# Substitutions in a minibinder against a NERD domain protein

The starting design is a 64-residue minibinder, two helices joined by a loop, and the modelling gives it no settled position on its target, a NERD domain-containing protein from Comamonadaceae.

Starting design: NERIREIIKELQAILQKLSAWLRKKARERKEERGGGPPTEEEKIVEEIQHIIKEILVFLESLLQ

Target: MTIVLQSTLAASLGIQQLSNAFTPAFSHLRILRNLIIPMPSGCAVPTARIDAVIVCETGVYLFEIKAWRNAFVYRKKSDEAPPRWFLRLNGCTRAREVKDPAWQGGRKTTQLRSLLSDDLRLQYFVLLPCEGVALEGVMPAAVITQQDLPYIARLVRNNGRTARTYPLLDAHAVERTVQRLLDIQGDLSMETHLQNCRERSEQQPPMRWPVMRAMGLQ

A model of the two together, with the target as the first chain:
């Protein structure tokens, strides 16, 4: 309960920050929250949630919103393995490993790329909206904070000045793109996605169960 | 594309140095109790960081 509530509050804060930064920069802007999309067969979970999607004159922009606050976040690179991400809350002595949010955003973008017209720009970001987050290590440029948002909104607007691969969208095209995204979601819902996540969790081996029983669960 | 990657590496190194400087300044403010708001120098450095990050986002998009 507490984790879900904290995630909801952080998502609302992130959406408000996105709206504040992007709305003044564009004539045609739509923000979608919690867009659920189907994932390819073979994925562990058959659906994915995109925390926020902005559709504007220059394209479609995906946002992963992470509720990390009062925390130290660091990223370890390895030549032999994907980067590993760790989160250490203030006051805690140990870090815990977390899923790579840039990889998560990338896989959702790849899937959405396959479902949208090739001439539609797709780009993703990882937004950290909360205070007290310290970042260490070389971060992907897509990892952004509230303070970055005015500059990112400017960059998104200026995407219309580079390469003619992605035509600008007028108001009608923005609304058509929003409708296409909603059609991709179809009947999928947050509840459907959460149920899929629960079913995946139940199928995983309880790899720490024997150790926990031997030590007592606290 | 090699020149773009080289520029990205240089900007990332600058960004790390600026982050280290800001962490040092924040620690100095905390040691004086109350913390307080960032100084004018710190605000300028933060603005430079934001601009560098904007440039990095642009450069990485060219490599796609």
């Amino acid at each position: 309960m507490t984790i879900v509530l904290q995630s909801t509050l952080a998502a609302s804060l992130g959406i408000q920050q996105l709206s504040n930064a992007f709305t003044p920069a564009f004539s045609h802007l739509r923000i979608l929250r919690n867009l659920i999309i189907p994932m390819p067969s073979g994925c562990a979970v058959p659906t994915a949630r995109i925390d926020a999607v902005i559709v504007c004159e220059t394209g479609v922009y995906l946002f992963e919103i992470k509720a990390w606050r009062n925390a130290f976040v660091y990223r370890k690179k390895s030549d032999e393995a994907p980067p590993r991400w760790f989160l250490r809350l203030n006051g805690c002595t140990r870090a815990r490993e977390v899923k790579d949010p840039a990889w998560q955003g990338g896989r959702k973008t790849t899937q959405l790329r396959s479902l949208l017209s090739d001439d539609l720009r797709l780009q993703y970001f990882v937004l950290l909206p909360c205070e007290g987050v310290a970042l260490e290590g070389v971060m992907p440029a897509a990892v952004i904070t509230q303070q970055d948002l005015p500059y990112i909104a400017r960059l998104v607007r200026n995407n219309g000045r580079t390469a003619r691969t992605y035509p600008l969208l007028d108001a009608h095209a923005v609304e058509r793109t929003v409708q296409r995204l909603l059609d991709i979601q179809g009947d999928l819902s947050m509840e459907t996605h959460l149920q899929n996540c629960r079913e995946r969790s139940e199928q995983q081996p309880p790899m720490r169960w024997p150790v926990m029983r031997a030590m007592g669960l606290q | 594309n090699e020149r773009i990657r080289e520029i990205i590496k240089e900007l990332q190194a600058i960004l790390q140095k600026l982050s280290a400087w800001l962490r040092k300044k924040a620690r100095e403010r905390k040691e004086e109790r109350g913390g307080g708001p960032p100084t004018e120098e710190e605000k300028i450095v933060e603005e430079i960081q934001h601009i560098i990050k904007e440039i990095l986002v642009f450069l990485e998009s060219l490599l796609q």

However plausible they look, all structures and binding effects here are computed, not measured. Each step makes substitutions in the baseline, the best binder so far, and is compared with it.

## Step 1: E60D+S61D

Binder E60 and S61, late in helix 2, have no reliable target partners. Is the E60D+S61D variant going to bind worse?

Prediction: Yes, worse. Shortening one acid and adding another leaves the placement uncertain, so contacts cannot explain the decline. The starting design stays.

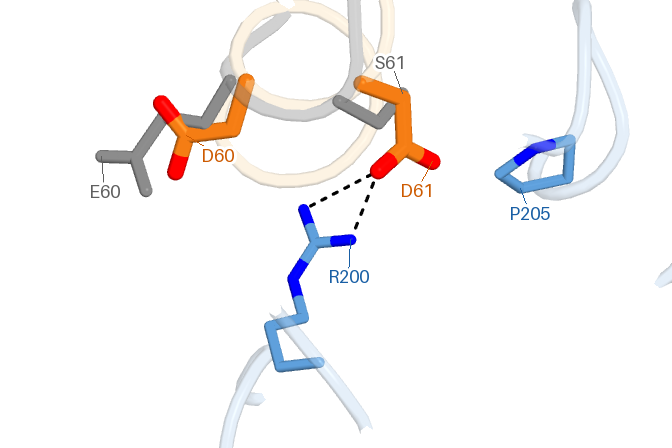
E60D+S61D near target R200 and P205, with the old binder laid onto the new pose; old side chains are gray, new ones orange and target residues blue. Here and below, any dashes link polar atoms that lie close in one sampled model; some don't hold up in repeat predictions, and the text doesn't count them.

## Step 2: E54K+L56V+F58W

Binder E54, L56 and F58, in helix 2, also lack established contacts. Would E54K+L56V+F58W bind less well than the baseline?

Prediction: Yes, less well. A reversed charge, a smaller hydrophobic residue and a larger ring yield no dependable pose. Their effects cannot be separated, and none is kept.

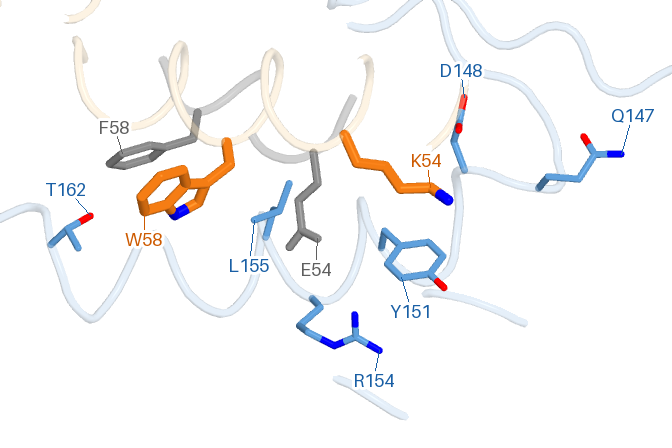
E54K and F58W near target D148, Y151, R154 and L155.

## Step 3: E31R+Q49V+S61D

Binder E31 lies in helix 1 and Q49 and S61 in helix 2, all without known partners. If you try E31R+Q49V+S61D, what would you anticipate for binding?

Prediction: Essentially no change. The binder still finds no definite site, and the baseline stands.

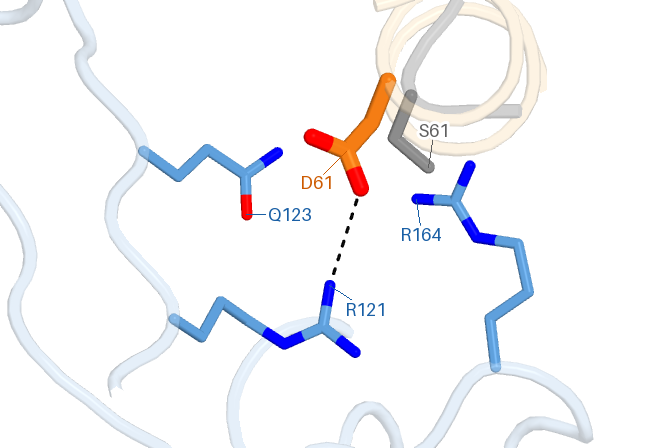
S61D near target R121, Q123 and R164.

## Step 4: Q12H+P37E+E60N

No contacts can be assigned to binder Q12 in helix 1, P37 in the loop or E60 in helix 2. Does Q12H+P37E+E60N enhance binding?

Prediction: No, it is diminished. Placement remains unresolved. Losing proline might loosen the loop, but that is conjecture, and the variant is dropped.

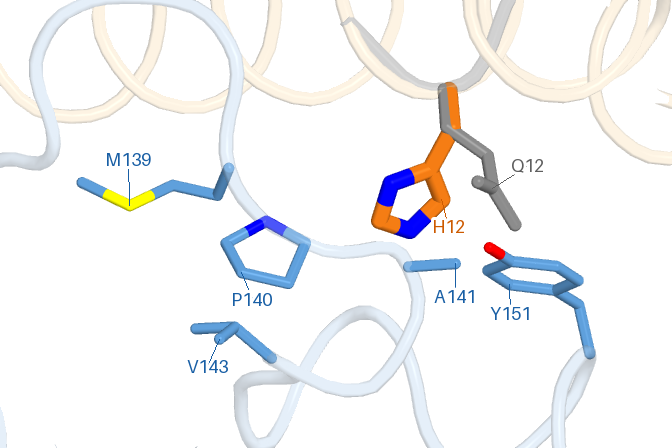
Q12H near target M139, P140, A141 and Y151, with the old binder laid onto the new pose.

## Step 5: A26L+E31R+E60D

Binder A26 and E31 in helix 1, like E60 in helix 2, have no defined contacts. How would binding shift with A26L+E31R+E60D?

Prediction: It would probably strengthen greatly. The binder now takes a definite pose, although D60 only grazes target A141 and neither L26 nor R31 steadily touches the target. These contacts do not explain the gain; the substitutions may stabilize the arrangement of the helices. None earns the credit alone, and all three enter the baseline.

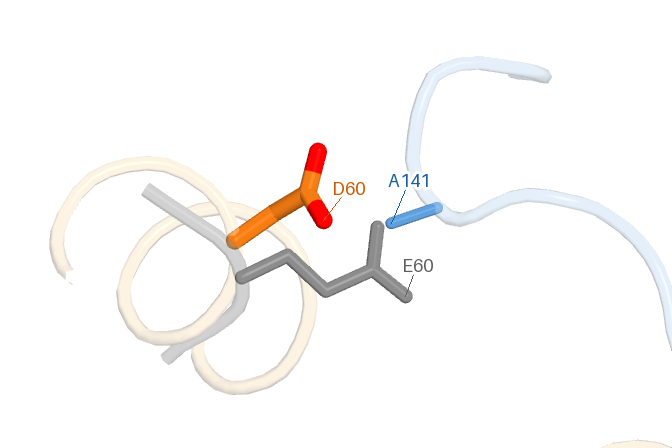
E60D beside target A141.

## Step 6: S19E+S61D

Binder S19, in helix 1, makes no lasting contact, while S61 brushes target Q123. Is the S19E+S61D variant going to bind worse?

Prediction: No, better. D61 forms a salt bridge with target R121, and E19 remains unengaged. Binder E47 gains a hydrogen bond and packing with target Y151, while binder K53 settles against target A141 and loses its bond to the target's P140 backbone.

The charge pair is a plausible cause, though not isolated. S61D accompanies no gain in steps 1 and 3, perhaps because it needs an already positioned binder. Both substitutions carry forward.

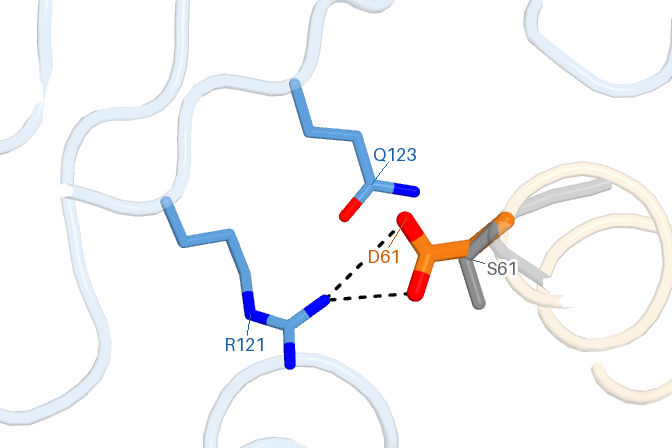
S61D with target R121 and Q123.

## Step 7: Q16Y+K53M+D61Q

Binder Q16, in helix 1, rests on target V138. In helix 2, K53 hydrogen-bonds to the target backbone at A141 and V143, and D61 pairs with target R121. Would Q16Y+K53M+D61Q bind less well than the baseline?

Prediction: Yes, far less well. No reliable pose survives, and the baseline stays. Methionine cannot donate lysine's hydrogen bonds, glutamine lacks aspartate's charge, and tyrosine adds bulk; any of these could contribute.

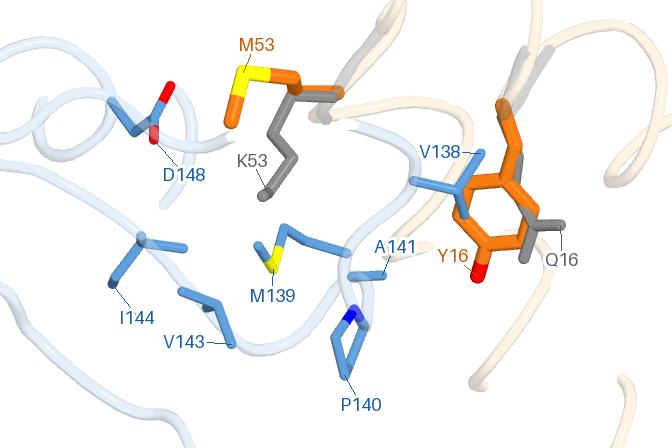
K53M and Q16Y near target V138, A141 and V143, with the variant laid onto the earlier pose.

## Step 8: Q49V+D60E

In helix 2, binder Q49 lightly touches target D148, and D60 lies against target A141. What would you anticipate for binding from Q49V+D60E?

Prediction: A large decline. The binder adopts a different pose, with E60 hydrogen-bonded to target N158 and V49 making no steady contact. The longer acid may fit poorly beside target A141, or valine may weaken the helix. Neither is kept.

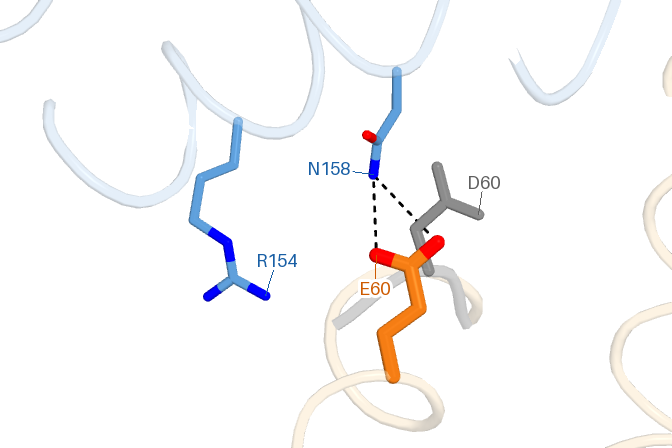
D60E near target R154 and N158, with the old binder laid onto the new pose.

## Step 9: N1S+D61E

Binder N1, at the chain's tip, has no regular partner, while D61 forms the salt bridge to target R121. Is binding enhanced by N1S+D61E?

Prediction: No, essentially unaltered. S1 stays free and E61 preserves the bridge, suggesting that charge matters more than length here. Hydrogen bonds from binder E47 to target Y151 and binder K53 to target A141 disappear at little apparent cost. The baseline is retained.

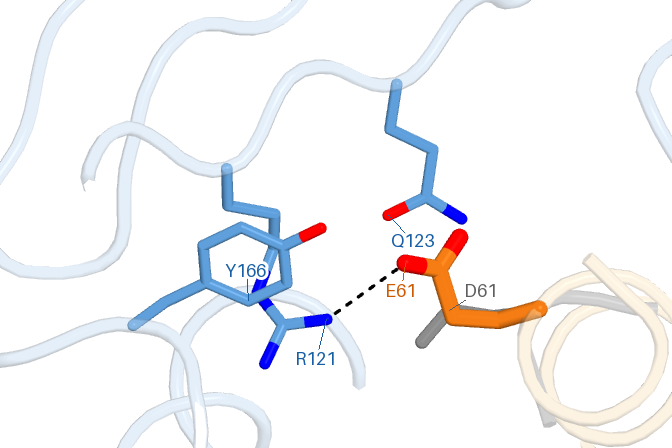
D61E with target R121, Q123 and Y166.

## Step 10: E47D+K53R

In helix 2, binder E47 hydrogen-bonds to and leans on target Y151, while K53 bonds to the target's A141 and V143 backbone. How would binding shift with E47D+K53R?

Prediction: It would probably not shift. D47 keeps its hydrogen bond. R53 bonds to the target backbone at P140, A141 and V143 and lies against target I144 and D148. Binder R23 and H50, however, lose packing with target L135 and D148, respectively. Gains and losses may cancel, and the baseline stands.

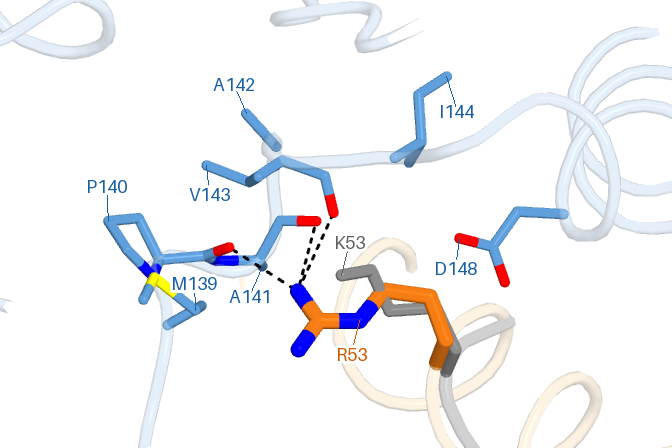
K53R among target P140, A141, V143, I144 and D148.

## Step 11: L26A+R31E+D61S

Binder L26 and R31 have no persistent target contacts, whereas D61 pairs with target R121. Is L26A+R31E+D61S, which restores their starting residues, going to bind worse?

Prediction: Yes, far worse. The pose becomes uncertain, and the reversal is discarded. Serine cannot make the salt bridge, yet the step 5 design docks with S61. This hints that L26, R31 or both support binding indirectly.

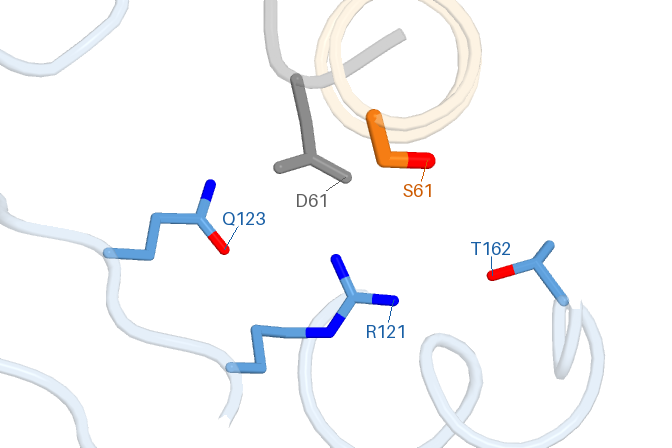
D61S near target R121, Q123 and T162, with the variant laid onto the earlier pose.

## Step 12: K53D+V57H+L62Y

Along helix 2, binder K53 bonds to the target backbone, V57 nestles among target F125, A141, I152 and L155, and L62 has no steady partner. Would K53D+V57H+L62Y bind less well than the baseline?

Prediction: Yes, much less well. The binder loses its defined position. Aspartate cannot donate hydrogen bonds to backbone carbonyls, and the larger, more polar histidine probably suits the hydrophobic patch poorly. Nothing carries forward.

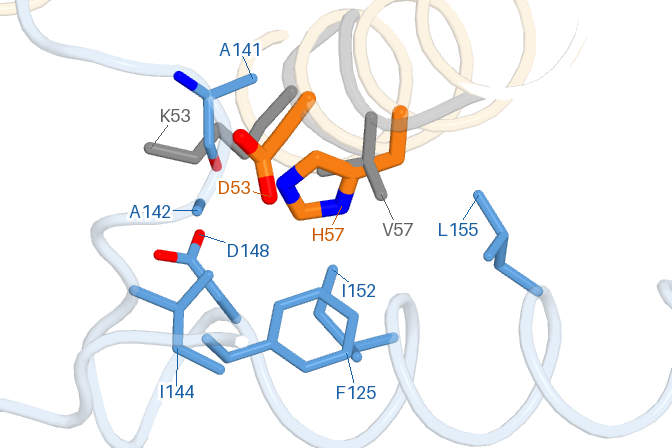
K53D and V57H near target F125, A141, D148, I152 and L155, with the variant laid onto the earlier pose.

## Step 13: Q16W+H50W+K53Y

Binder Q16 touches target V138, and binder K53 holds the target's A141 and V143 backbone. Binder H50, in helix 2, sits against target Q147, D148 and Y151, hydrogen-bonding to D148. What would you anticipate from Q16W+H50W+K53Y?

Prediction: A steep decline in binding. No trustworthy pose emerges, and the baseline remains. Three large aromatics may crowd the interface and disrupt its hydrogen bonds.

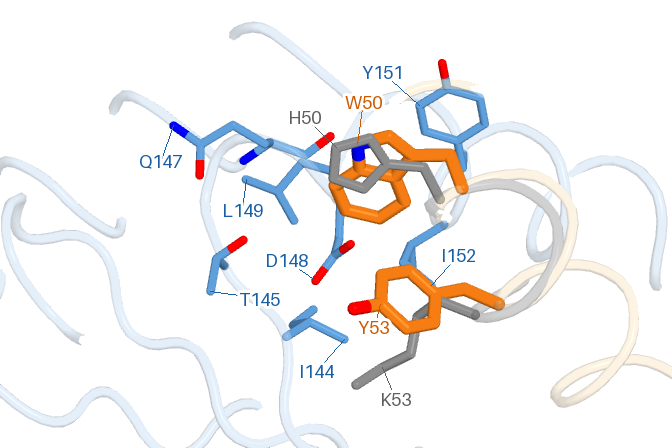
H50W and K53Y near target I144, Q147, D148 and Y151, with the variant laid onto the earlier pose.

## Step 14: R23H+K24L+E47F

In helix 1, binder R23 hydrogen-bonds to the target backbone at L135 and G137, while K24 makes no stable contact. Binder E47 bonds to target Y151. Does R23H+K24L+E47F enhance binding?

Prediction: No, it is sharply diminished. The variant cannot be reliably placed and is dropped. Histidine probably lacks arginine's reach, and phenylalanine cannot replace the acid's hydrogen bond.

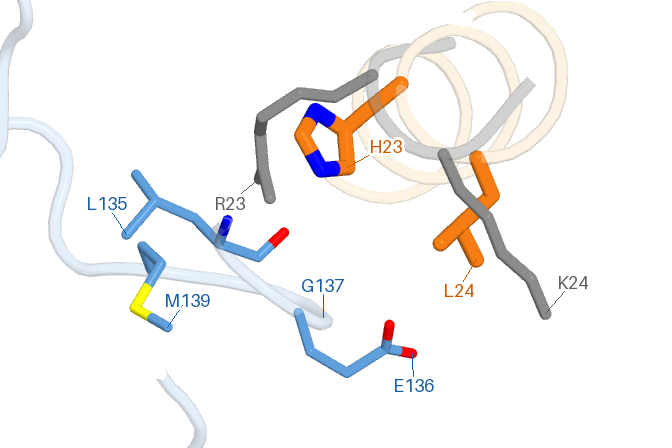
R23H and K24L near target L135, E136 and G137, with the variant laid onto the earlier pose.

## Step 15: E47L+E54W

Binder E47 bonds to target Y151. Further along helix 2, E54 lies against target Y151 and L155 and forms a salt bridge with target R154. How would binding shift with E47L+E54W?

Prediction: It would likely weaken. L47 still touches target Y151 and W54 touches target L155, but the hydrogen bond and salt bridge vanish, as does binder I51's packing on Y151. Hydrophobic contact alone seems a poor replacement, and both acids stay.

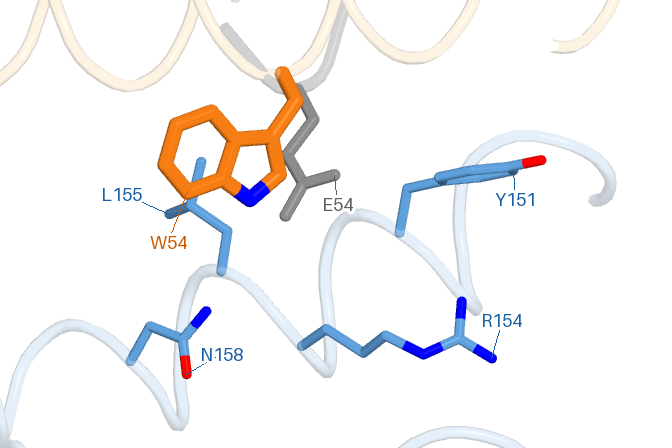
E54W with target Y151, R154, L155 and N158.

## Step 16: A20M+K53Y+D60V

Binder A20, in helix 1, fits against target G137 and V138. Binder K53 and D60 both touch target A141, with K53 also bonding to the backbone. Is A20M+K53Y+D60V going to bind worse?

Prediction: Yes, far worse. No clear pose remains, and the baseline holds. Methionine may be too large for alanine's space, and tyrosine is unlikely to reproduce lysine's bonds.

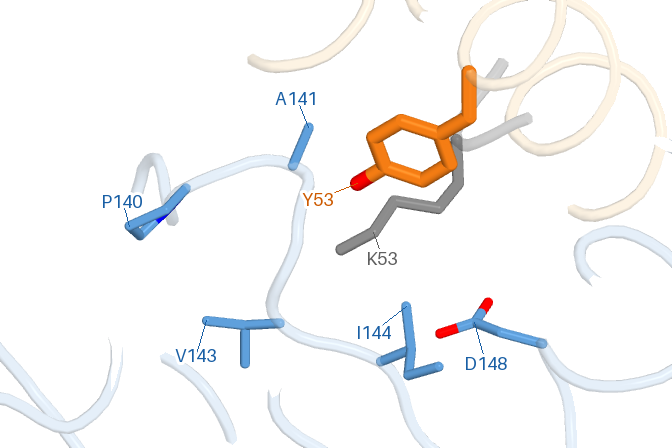
K53Y near target P140, A141 and V143, with the variant laid onto the earlier pose.

## Step 17: R27L+Q49Y+D60F

From helix 1, binder R27 touches target A134, bonds to the target's L135 backbone and forms a salt bridge with target E136. Binder Q49 skims target D148, and binder D60 meets target A141. Would R27L+Q49Y+D60F bind less well than the baseline?

Prediction: Yes, far less well. Docking becomes uncertain, and the variant is set aside. Losing arginine's polar contacts is a likely contributor, though either new ring could interfere.

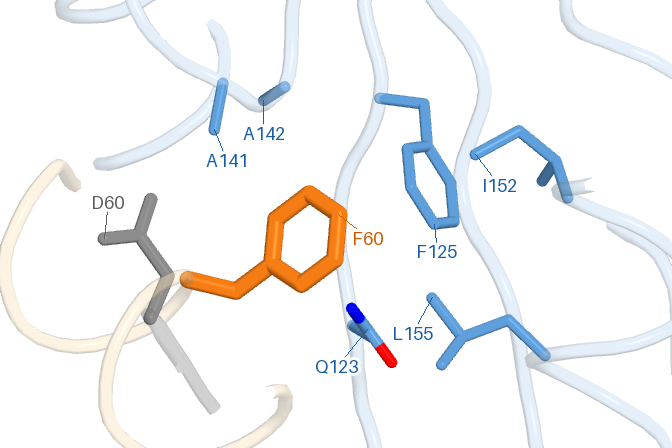
D60F near target Q123, F125, A141 and L155.

## Step 18: A20T+V57K

Binder A20 sits against target G137 and V138, and binder V57 occupies the patch formed by target F125, A141, I152 and L155. What would you anticipate from A20T+V57K?

Prediction: A large decline in binding. The binder has no convincing placement, and neither substitution is kept. Burying lysine's charge among hydrophobic residues is probably costly, and branched threonine may crowd the target loop.

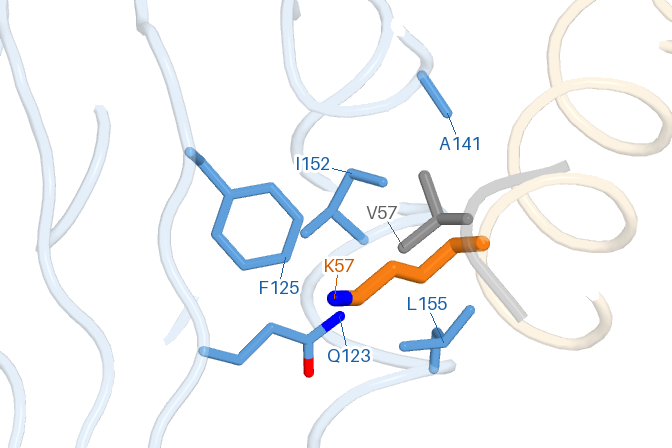
V57K near target F125, A141, I152 and L155, with the variant laid onto the earlier pose.

## Which design comes out best?

The step 6 design, carrying S19E+A26L+E31R+E60D+S61D, is predicted to bind far better than the start, with a confidently modelled interface.

Final design: NERIREIIKELQAILQKLEAWLRKKLRERKRERGGGPPTEEEKIVEEIQHIIKEILVFLDDLLQ

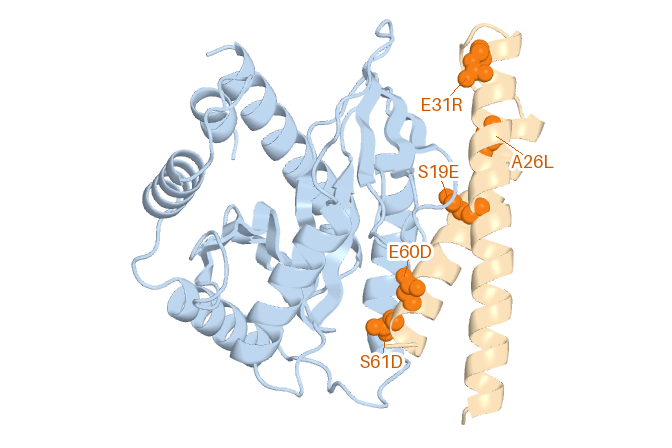
The final complex, with the target pale blue, the binder pale orange and side chains that differ from the start as orange spheres.

## What does this target want from a binder?

On binder helix 2, the predictions favor a compact hydrophobic residue at 57 for target F125, A141, I152 and L155, and lysine or arginine at 53 for the target's loop backbone. They favor acids at 47, 54 and 61, facing target Y151, R154 and R121, respectively. Binder H50 bonds to target D148, I51 rests on target Y151, and the short D60 fits beside target A141.

On helix 1, the favored design places Q16 and a small A20 against target V138, while R23 and R27 reach the target stretch from A134 to G137. Binder L26 and R31 appear worth keeping despite lacking steady contacts.

The predictions disfavor variants that crowd these positions with aromatics, put polar or charged residues at 57, or exchange hydrogen bonds and salt bridges for hydrophobic bulk. Because the substitutions come in groups, each single-position preference remains an inference.